User: The target is a phage associated protein.

Target sequence: MKIDYINFFEQVVPDWMRESNVKMQEVGFNTEAYWQWANQSIVAICEKYGNDSLINGQFHLIWEWLEDKANGG

Starting antibody Fv: VH: QVQLVQSGAEVKKPGSSVKVSCKASGGFGFGLFAIISWVRQAPGQGLEWMGGIFDFLQEANYAQKFQGRVTITADESTSTAYMELSSLRSEDTAVYYCARSRRRFGMEVWGQGTTVTVSS VL: DIQMTQSPSSVSTSVGDRVTITCRASQDISNDLAWYQQKPGKAPKLLIYDASSLQSGVPSRFSGSGSGTDFTLTISTLQPEDFATYYCQQDYNGVWTFGGGTKVDIK

In silico complex, binder last:
């Protein structure tokens, strides 16, 4: 599988971030509904790219950042 | 805050199996990239890591001592992890803990422990 | 599996004393070493991760140092609530191990 990493960082990641902001406005941050959406959407992207280490690594960082914010960081 | 709640105490006969559950409660469950570990402690003894699972990839690793007797699984949809230990012996009598870690941050959240007693 | 040798196995000490506990790995584990405190009947509590990083909510009298194979936990001024058993644990690879523990008792 040949991965278009430039498109991933230019389109897929920013699009996900925008969708996340919309979801936070809809259901609130740190709610069960938000985390369920975040989990499912990230899994879908990671699976689409065959669990490539760079793709998974990027969303791992995003998820950890969100956990820290939920815990007051 | 993430909390880990384990299933209740068990009394088992030698040669049988036990399956202990660990459910994450709170906002984000275990965490998408968390590792869920099982650690046991026999009476008066130290901590012993049995194994852990990276639920995101369903990849489990086991301490050599338990390889072949322990199976660790996780169900993302219910935010529940399981540890099954087979061919029980009296020396398997212990408190069994689940714990969650983020990569490189240690086991920061622990369950309350499940006492498993193996006696004839 | 990586072996973790922890010493001493026990220490008798007094409030206000400085306590030092050591842990040695059977191979280089970089700084992938955590320290835990456990009181009787309770689950362990994380104190230090990455050899020297203090977990949130842990008093600053606890500190960790070392890298490679030799690691140290220090309690600078022991408090009454610090009488407990302490464990090191390596998380270098996918197969983790604890040290044998150090019981810190009142003298």
């Amino acid at each position: 599988m040949k991965i278009d990493y430039i498109n991933f960082f230019e389109q897929v990641v920013p699009d996900w971030m925008r969708e996340s902001n919309v979801k936070m406005q809809e259901v609130g941050f740190n709610t069960e509904a938000y985390w369920q959406w975040a989990n499912q959407s990230i899994v879908a992207i990671c699976e689409k790219y065959g669990n490539d280490s760079l793709i998974n690594g990027q969303f791992h960082l995003i998820w950890e950042w969100l956990e820290d914010k939920a815990n007051g960081g | 805050q993430v909390q880990l709640v384990q299933s209740g105490a068990e009394v088992k006969k030698p040669g049988s199996s036990v399956k202990v559950s660990c459910k994450a409660s709170g906002g984000f469950g275990f965490g998408l990239f968390a590792i869920i570990s099982w650690v046991r402690q026999a009476p008066g003894q130290g901590l012993e890591w049995m194994g852990g699972i990276f639920d995101f990839l369903q990849e489990a690793n086991y301490a050599q001592k338990f390889q072949g007797r322990v199976t660790i699984t996780a169900d993302e949809s219910t935010s529940t992890a399981y540890m099954e230990l087979s061919s029980l012996r009296s020396e398997d009598t212990a408190v069994y803990y689940c714990a969650r870690s983020r990569r490189r941050f240690g086991m920061e959240v622990w369950g309350q422990g499940t006492t498993v007693t193996v006696s004839s | 599996d990586i072996q973790m040798t922890q010493s001493p196995s026990s220490v008798s000490t007094s409030v206000g004393d400085r306590v030092t506990i050591t842990c040695r790995a059977s191979q280089d584990i970089s700084n992938d070493l955590a320290w835990y405190q456990q009181k009787p009947g309770k689950a362990p509590k994380l104190l230090i991760y990455d050899a020297s990083s203090l977990q949130s909510g842990v008093p600053s009298r606890f500190s960790g140092s070392g890298s490679g194979t030799d690691f140290t936990l220090t309690i600078s001024t022991l408090q009454p609530e610090d009488f407990a058993t302490y464990y090191c644990q390596q998380d270098y690879n996918g197969v983790w191990t604890f040290g044998g523990g150090t019981k810190v008792d009142i003298k």

Expert: All structures and binding effects here are computed, and it would take experiments to confirm them.

User: The first round is H:F56W, with H: and L: marking the heavy and light chains, each numbered sequentially, and target residues left unprefixed. In CDR-H2, H:F56 rests against V43, C46 and N56. Is predicted binding up, down, or flat?

Expert: Down. The model cannot place the complex reliably, so there are no new contacts to trust. Tryptophan's double ring may be too bulky for this spot. The starting design remains the reference, the best so far.

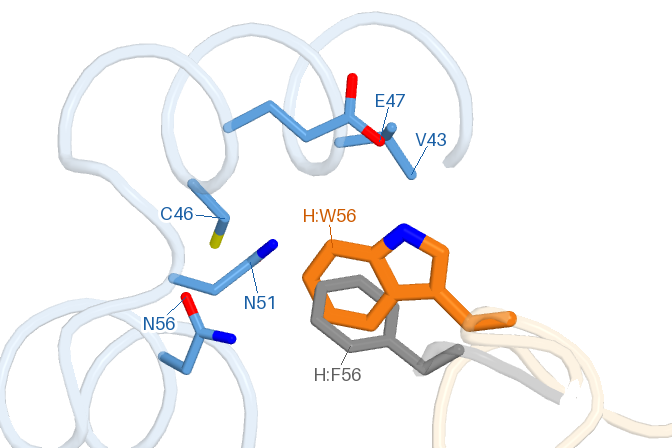
H:F56W near target V43, C46, E47, N51 and N56, with the old side chain gray, the new one orange and target residues blue, as in the other close-ups. Throughout, dashed lines are the polar contacts of just the one model drawn; some don't hold up in repeat predictions, and the text doesn't count them.

User: Next door, H:L57 leans on N51, in a target loop. Tell me what H:L57Y does to predicted affinity.

Expert: Raises it. The tyrosine hydrogen-bonds to H60, while H:R103 comes away from that histidine. Tyrosine's longer reach and hydroxyl probably suit this polar patch, where leucine has no side-chain hydrogen bond to offer. H:L57Y enters the reference.

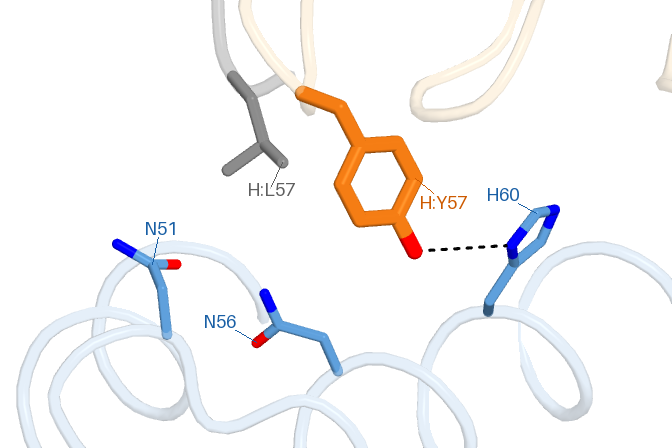
H:L57Y with target N51, N56 and H60.

User: In CDR-H1, H:F30 just grazes E67, while H:L32 nestles against N39, I42, V43 and W63. What happens to modelled affinity when H:F30L and H:L32I go in together?

Expert: It falls sharply. H:L30 has no stable hold on the target, and H:I32 keeps N39, I42 and W63 but loses V43, although H:R103 returns to H60. Isoleucine branches closer to the backbone and may fit this largely hydrophobic site less well, or the lost ring may have supported the loop. The two effects cannot be separated, and neither swap is kept.

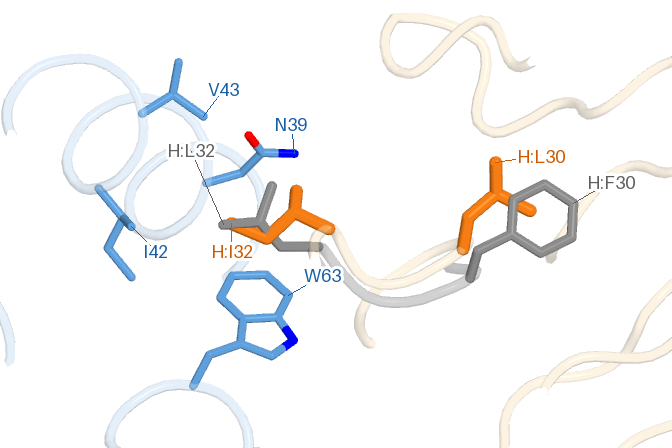
H:L32I and H:F30L, with target N39, I42, V43 and W63.

User: Take H:L32F with H:R102A. The leucine has those same partners, and H:R102, in CDR-H3, lies along E64 and forms a salt bridge with D68. Predicted binding: up, down, or flat?

Expert: Far down, with no trustworthy placement of the complex. Phenylalanine may crowd the leucine's site, and alanine removes a positive charge facing acidic residues. Either or both could be responsible. The reference stands.

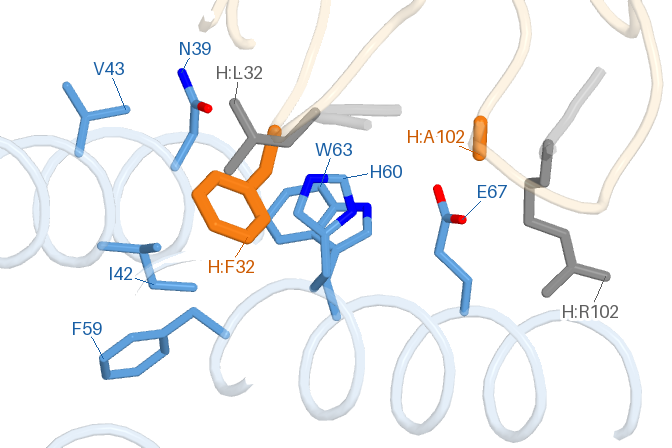
H:L32F and H:R102A, with target N39, I42, V43, F59, H60, W63 and E67.

User: H:F28, in CDR-H1, sits against W35 and E67, while H:D55, in CDR-H2, makes no lasting target contact. Tell me what H:F28Y plus H:D55L is expected to do to affinity.

Expert: Raise it. H:Y28 keeps the old partners, extends to A70 and N71, and hydrogen-bonds to N71. H:L55 stays off the target. The added hydroxyl is a plausible explanation, but removing a negative charge from a binder facing an acidic surface could also help, so neither swap gets sole credit. Both join the reference.

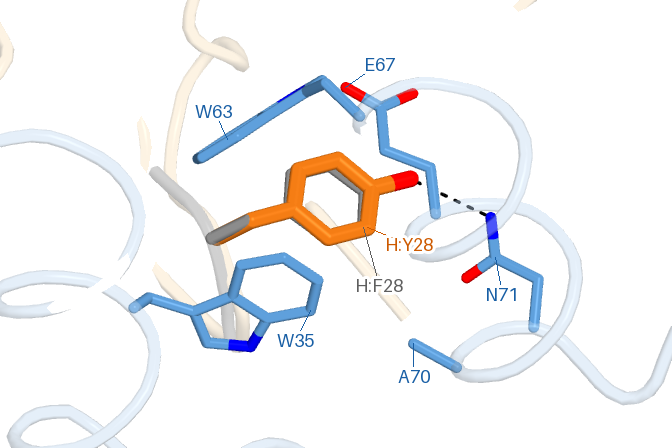
H:F28Y with target W35, W63, E67, A70 and N71.

User: H:G31, in CDR-H1, only brushes W63 and E67, and H:R104, in CDR-H3, has no consistent target partner. What happens to predicted affinity with H:G31S and H:R104K?

Expert: It falls. H:S31 hydrogen-bonds to W63 and E67, H:Y28 gains a hydrogen bond to E67, and H:K104 remains out of contact. However, H:Y28 loses A70 and H:L32 loses V43. Serine may shift the loop enough that lost packing outweighs the added bonds, though the lysine could contribute too. Both swaps are dropped.

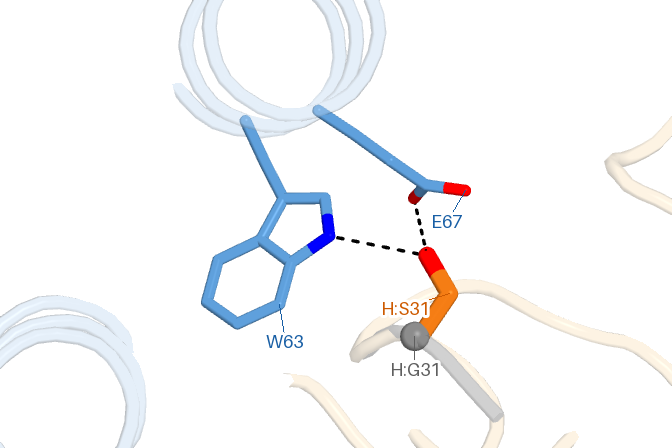
H:G31S with target W63 and E67.

User: H:Y28 touches W35, E67, A70 and N71, with its hydrogen bond to N71. Is computed binding after H:Y28K up, down, or flat?

Expert: Down, by a lot. Lysine still reaches W35 and E67 but gives up A70 and N71 entirely. H:R102 engages E64 and E67 more closely, without making up the loss. Despite the nearby glutamate, a broad ring with a polar tip seems to fit better than a flexible, charged chain. The tyrosine stays.

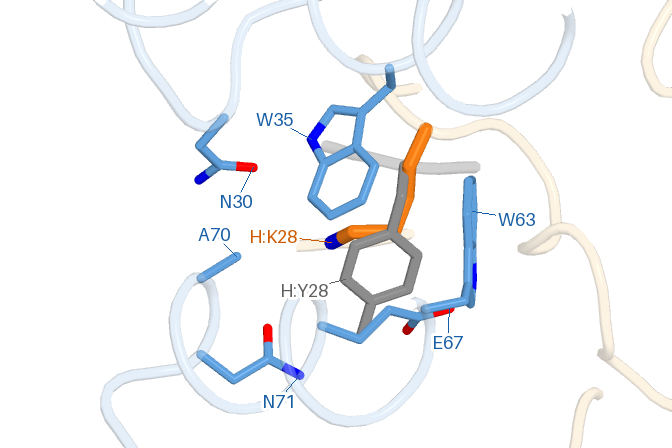
H:Y28K with target N30, W35, W63, E67, A70 and N71.

User: In CDR-H3, H:R103 now makes only glancing contact with H60 and E64. Tell me what H:R103V does to modelled affinity.

Expert: Raises it. Valine has no persistent target contact, so the contacts do not explain the gain. Perhaps a small branched residue steadies the loop better than a long arginine with little to hold. The reference takes on H:R103V.

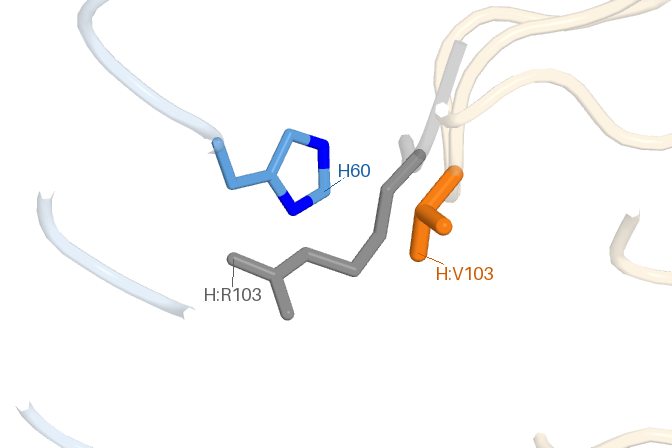
H:R103V with target H60.

User: Neither H:F105 in CDR-H3 nor L:W96 in CDR-L3 holds on to the target. What happens to predicted affinity when H:F105K and L:W96N are introduced?

Expert: It rises. The new residues stay off the target too, but H:R102 gains a hydrogen bond to the E64 backbone and a salt bridge with E67. Replacing these aromatics may let CDR-H3 settle differently, and the added positive charge may suit the acidic surface. Their separate shares are unknown, and both are carried forward.

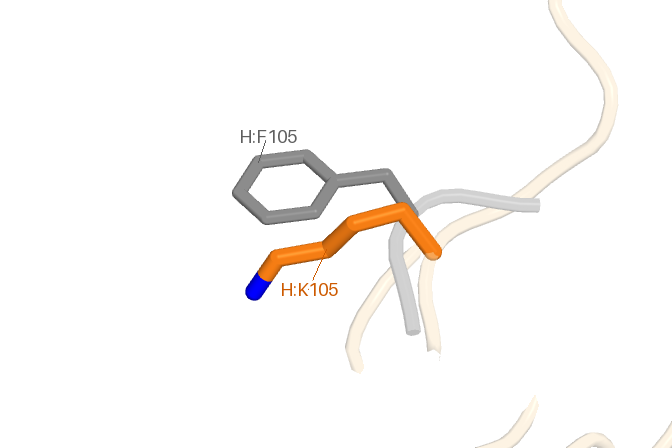
H:F105K, with no target residue close enough to be drawn.

User: H:F33, in CDR-H1, is tucked against F59, H60 and W63. Up, down, or flat for predicted binding after H:F33V?

Expert: Steeply down. Valine touches H60 and E64, losing F59 and W63. H:F56 and H:Y57 move against H60, while H:Y28 loses A70 and H:L32 loses V43. Valine is probably too short to fill this aromatic cluster, and the surrounding interface shifts in response. The reference is unchanged.

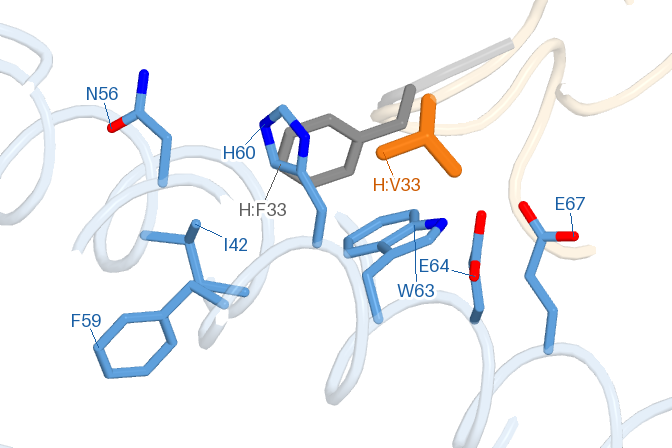
H:F33V with target I42, N56, F59, H60, W63, E64 and E67.

User: In the current reference, H:F56 rests on C46. Tell me what H:F56M does to computed affinity.

Expert: Leaves it about the same. Methionine touches V43 as well as C46. H:Y57 meets N51 and framework residue H:E76 hydrogen-bonds to N39, while H:R102 loses its bond to the E64 backbone. Given the tryptophan result, this site appears to accept a moderately sized hydrophobic group, with or without a ring. With no clear gain, the reference keeps phenylalanine.

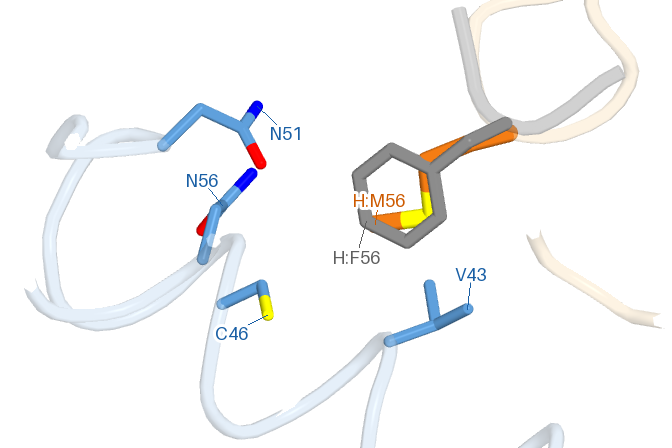
H:F56M with target V43, C46, N51 and N56.

User: H:G27, in CDR-H1, skims N30 and W35, and H:F33 still sits among F59, H60 and W63. What happens to expected affinity with H:G27N and H:F33L?

Expert: It falls a long way. H:N27 touches N30 and T31 and hydrogen-bonds to the N30 backbone. H:L33 contacts H60, W63 and E64 but misses F59. Among other shifts, H:Y28 loosens from A70 and N71, and H:L32 loses N39. Both valine and leucine at H:33 lose F59, which suggests the ring matters, though replacing the glycine could also distort the loop. Neither swap is retained.

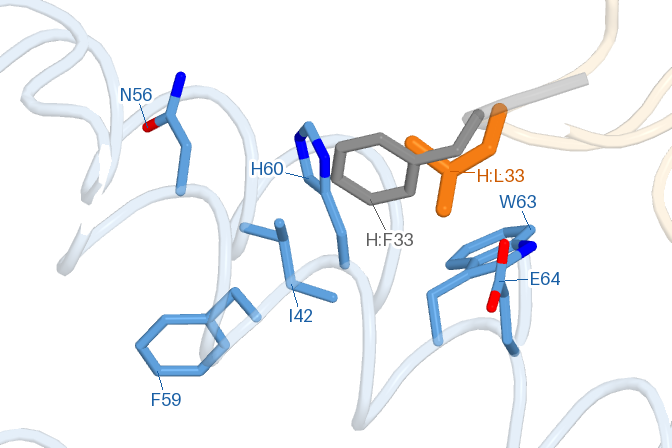
H:F33L with target I42, N56, F59, H60, W63 and E64.

User: H:R100, in CDR-H3, forms a salt bridge with E67. Is modelled binding after H:R100L up, down, or flat?

Expert: Down. Leucine finds no lasting partner on the target, and H:Y28 slips off A70. Losing the charge pair is the likely cost, since a short hydrophobic side chain cannot replace arginine's reach toward a glutamate. The arginine stays.

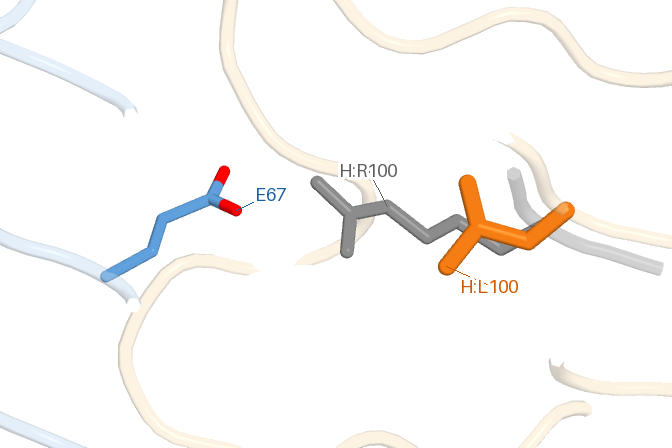
H:R100L with target E67.

User: Back to H:L32, lodged against N39, I42, V43 and W63. Tell me what H:L32R alone does to predicted affinity.

Expert: Lowers it greatly. Arginine hydrogen-bonds to N39 and still touches V43 and W63, but loses I42. That bond probably cannot repay the cost of putting a long, charged group in a mostly hydrophobic site. The reference keeps leucine.

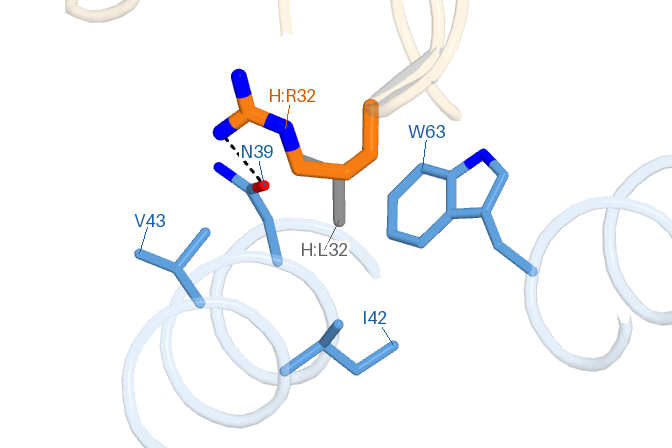
H:L32R with target N39, I42, V43 and W63.

User: H:Y28 still spans W35, E67, A70 and N71 and hydrogen-bonds to N71. What happens to computed affinity with H:Y28G?

Expert: It drops steeply. Glycine retains only a faint touch on W35. H:R102 draws closer to E64 and E67, and H:V103 meets H60, but these do not compensate. As with lysine, the likely cost is the ring's broad contact and its bond to N71, and glycine may also make the loop floppier. The swap is discarded.

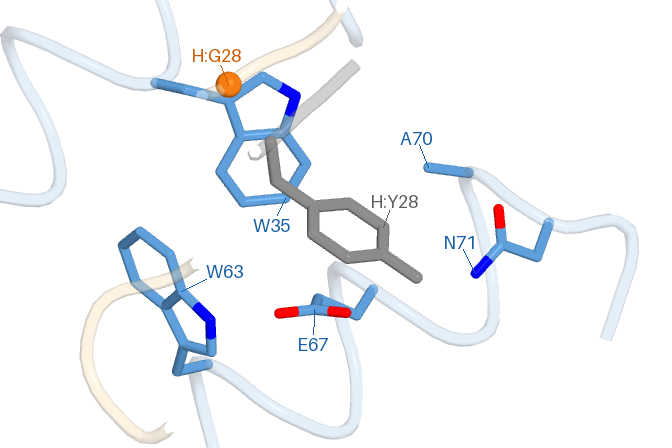
H:Y28G with target W35, W63, E67, A70 and N71.

User: Now pair H:Y28L with H:L32R, replacing the tyrosine that stretches from W35 to N71 and the leucine beside N39, I42, V43 and W63. Predicted binding: up, down, or flat?

Expert: Far down. H:L28 touches W35, W63 and E67 but not A70 or N71. H:R32 again misses I42, this time without the hydrogen bond to N39. H:R102 tightens against E64 and E67, but H:E108 ends up near the like-charged E67. H:L32R alone already causes a large predicted loss, so the share of H:Y28L is unclear. The reference holds.

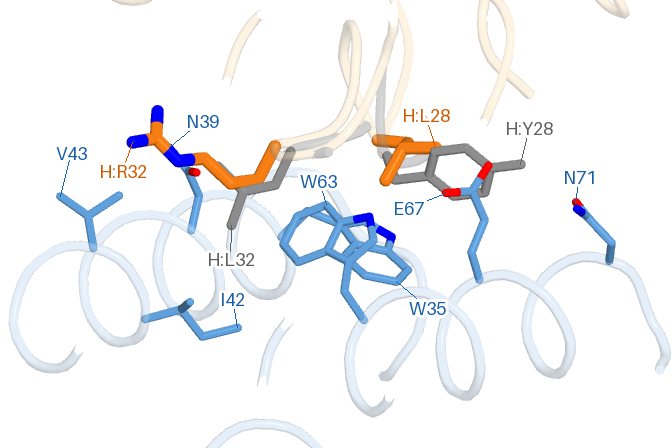
H:Y28L and H:L32R, with target W35, N39, I42, V43, W63, E67 and N71.

User: Which design comes out best overall?

Expert: The one carrying H:F28Y, H:D55L, H:L57Y, H:R103V, H:F105K and L:W96N. It is predicted to bind far better than the start, with a confidently modelled interface.

Final sequence: VH: QVQLVQSGAEVKKPGSSVKVSCKASGGYGFGLFAIISWVRQAPGQGLEWMGGIFLFYQEANYAQKFQGRVTITADESTSTAYMELSSLRSEDTAVYYCARSRVRKGMEVWGQGTTVTVSS VL: DIQMTQSPSSVSTSVGDRVTITCRASQDISNDLAWYQQKPGKAPKLLIYDASSLQSGVPSRFSGSGSGTDFTLTISTLQPEDFATYYCQQDYNGVNTFGGGTKVDIK

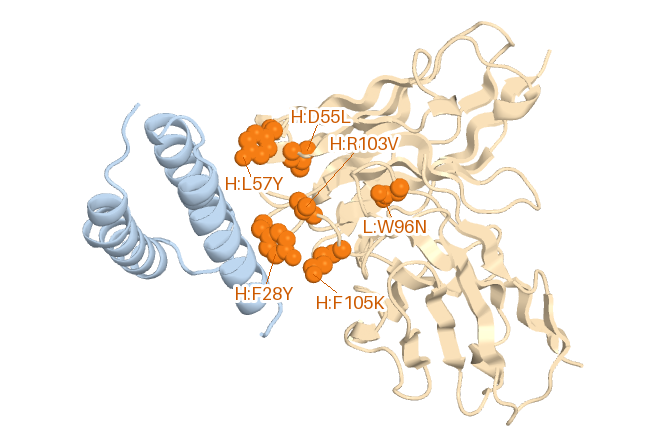
The whole final complex, with the target pale blue, the binder pale orange and side chains that differ from the start as orange spheres.

User: What does this target want from a binder?

Expert: The predictions favor heavy-chain loops that fit hydrophobic side chains against its helices and bring positive charge to its acidic residues. In CDR-H1, that means tyrosine at H:28 spanning W35 to N71, leucine at H:32 against I42, V43 and W63, and phenylalanine at H:33 among F59, H60 and W63.

In CDR-H2, they favor phenylalanine or methionine at H:56 beside C46, and tyrosine at H:57, whose hydrogen bond goes to H60 at first and to N56 in the final model. In CDR-H3, they favor arginine at H:100 for E67 and probably at H:102 for E64, E67 and D68, although H:102 is never changed alone. Swaps with little direct contact, such as H:R103V, can also help.

The predictions argue against losing the ring at H:28 or H:33, putting arginine at H:32 or tryptophan at H:56, and removing the charge at H:100. They also discourage trading established packing for extra hydrogen bonds.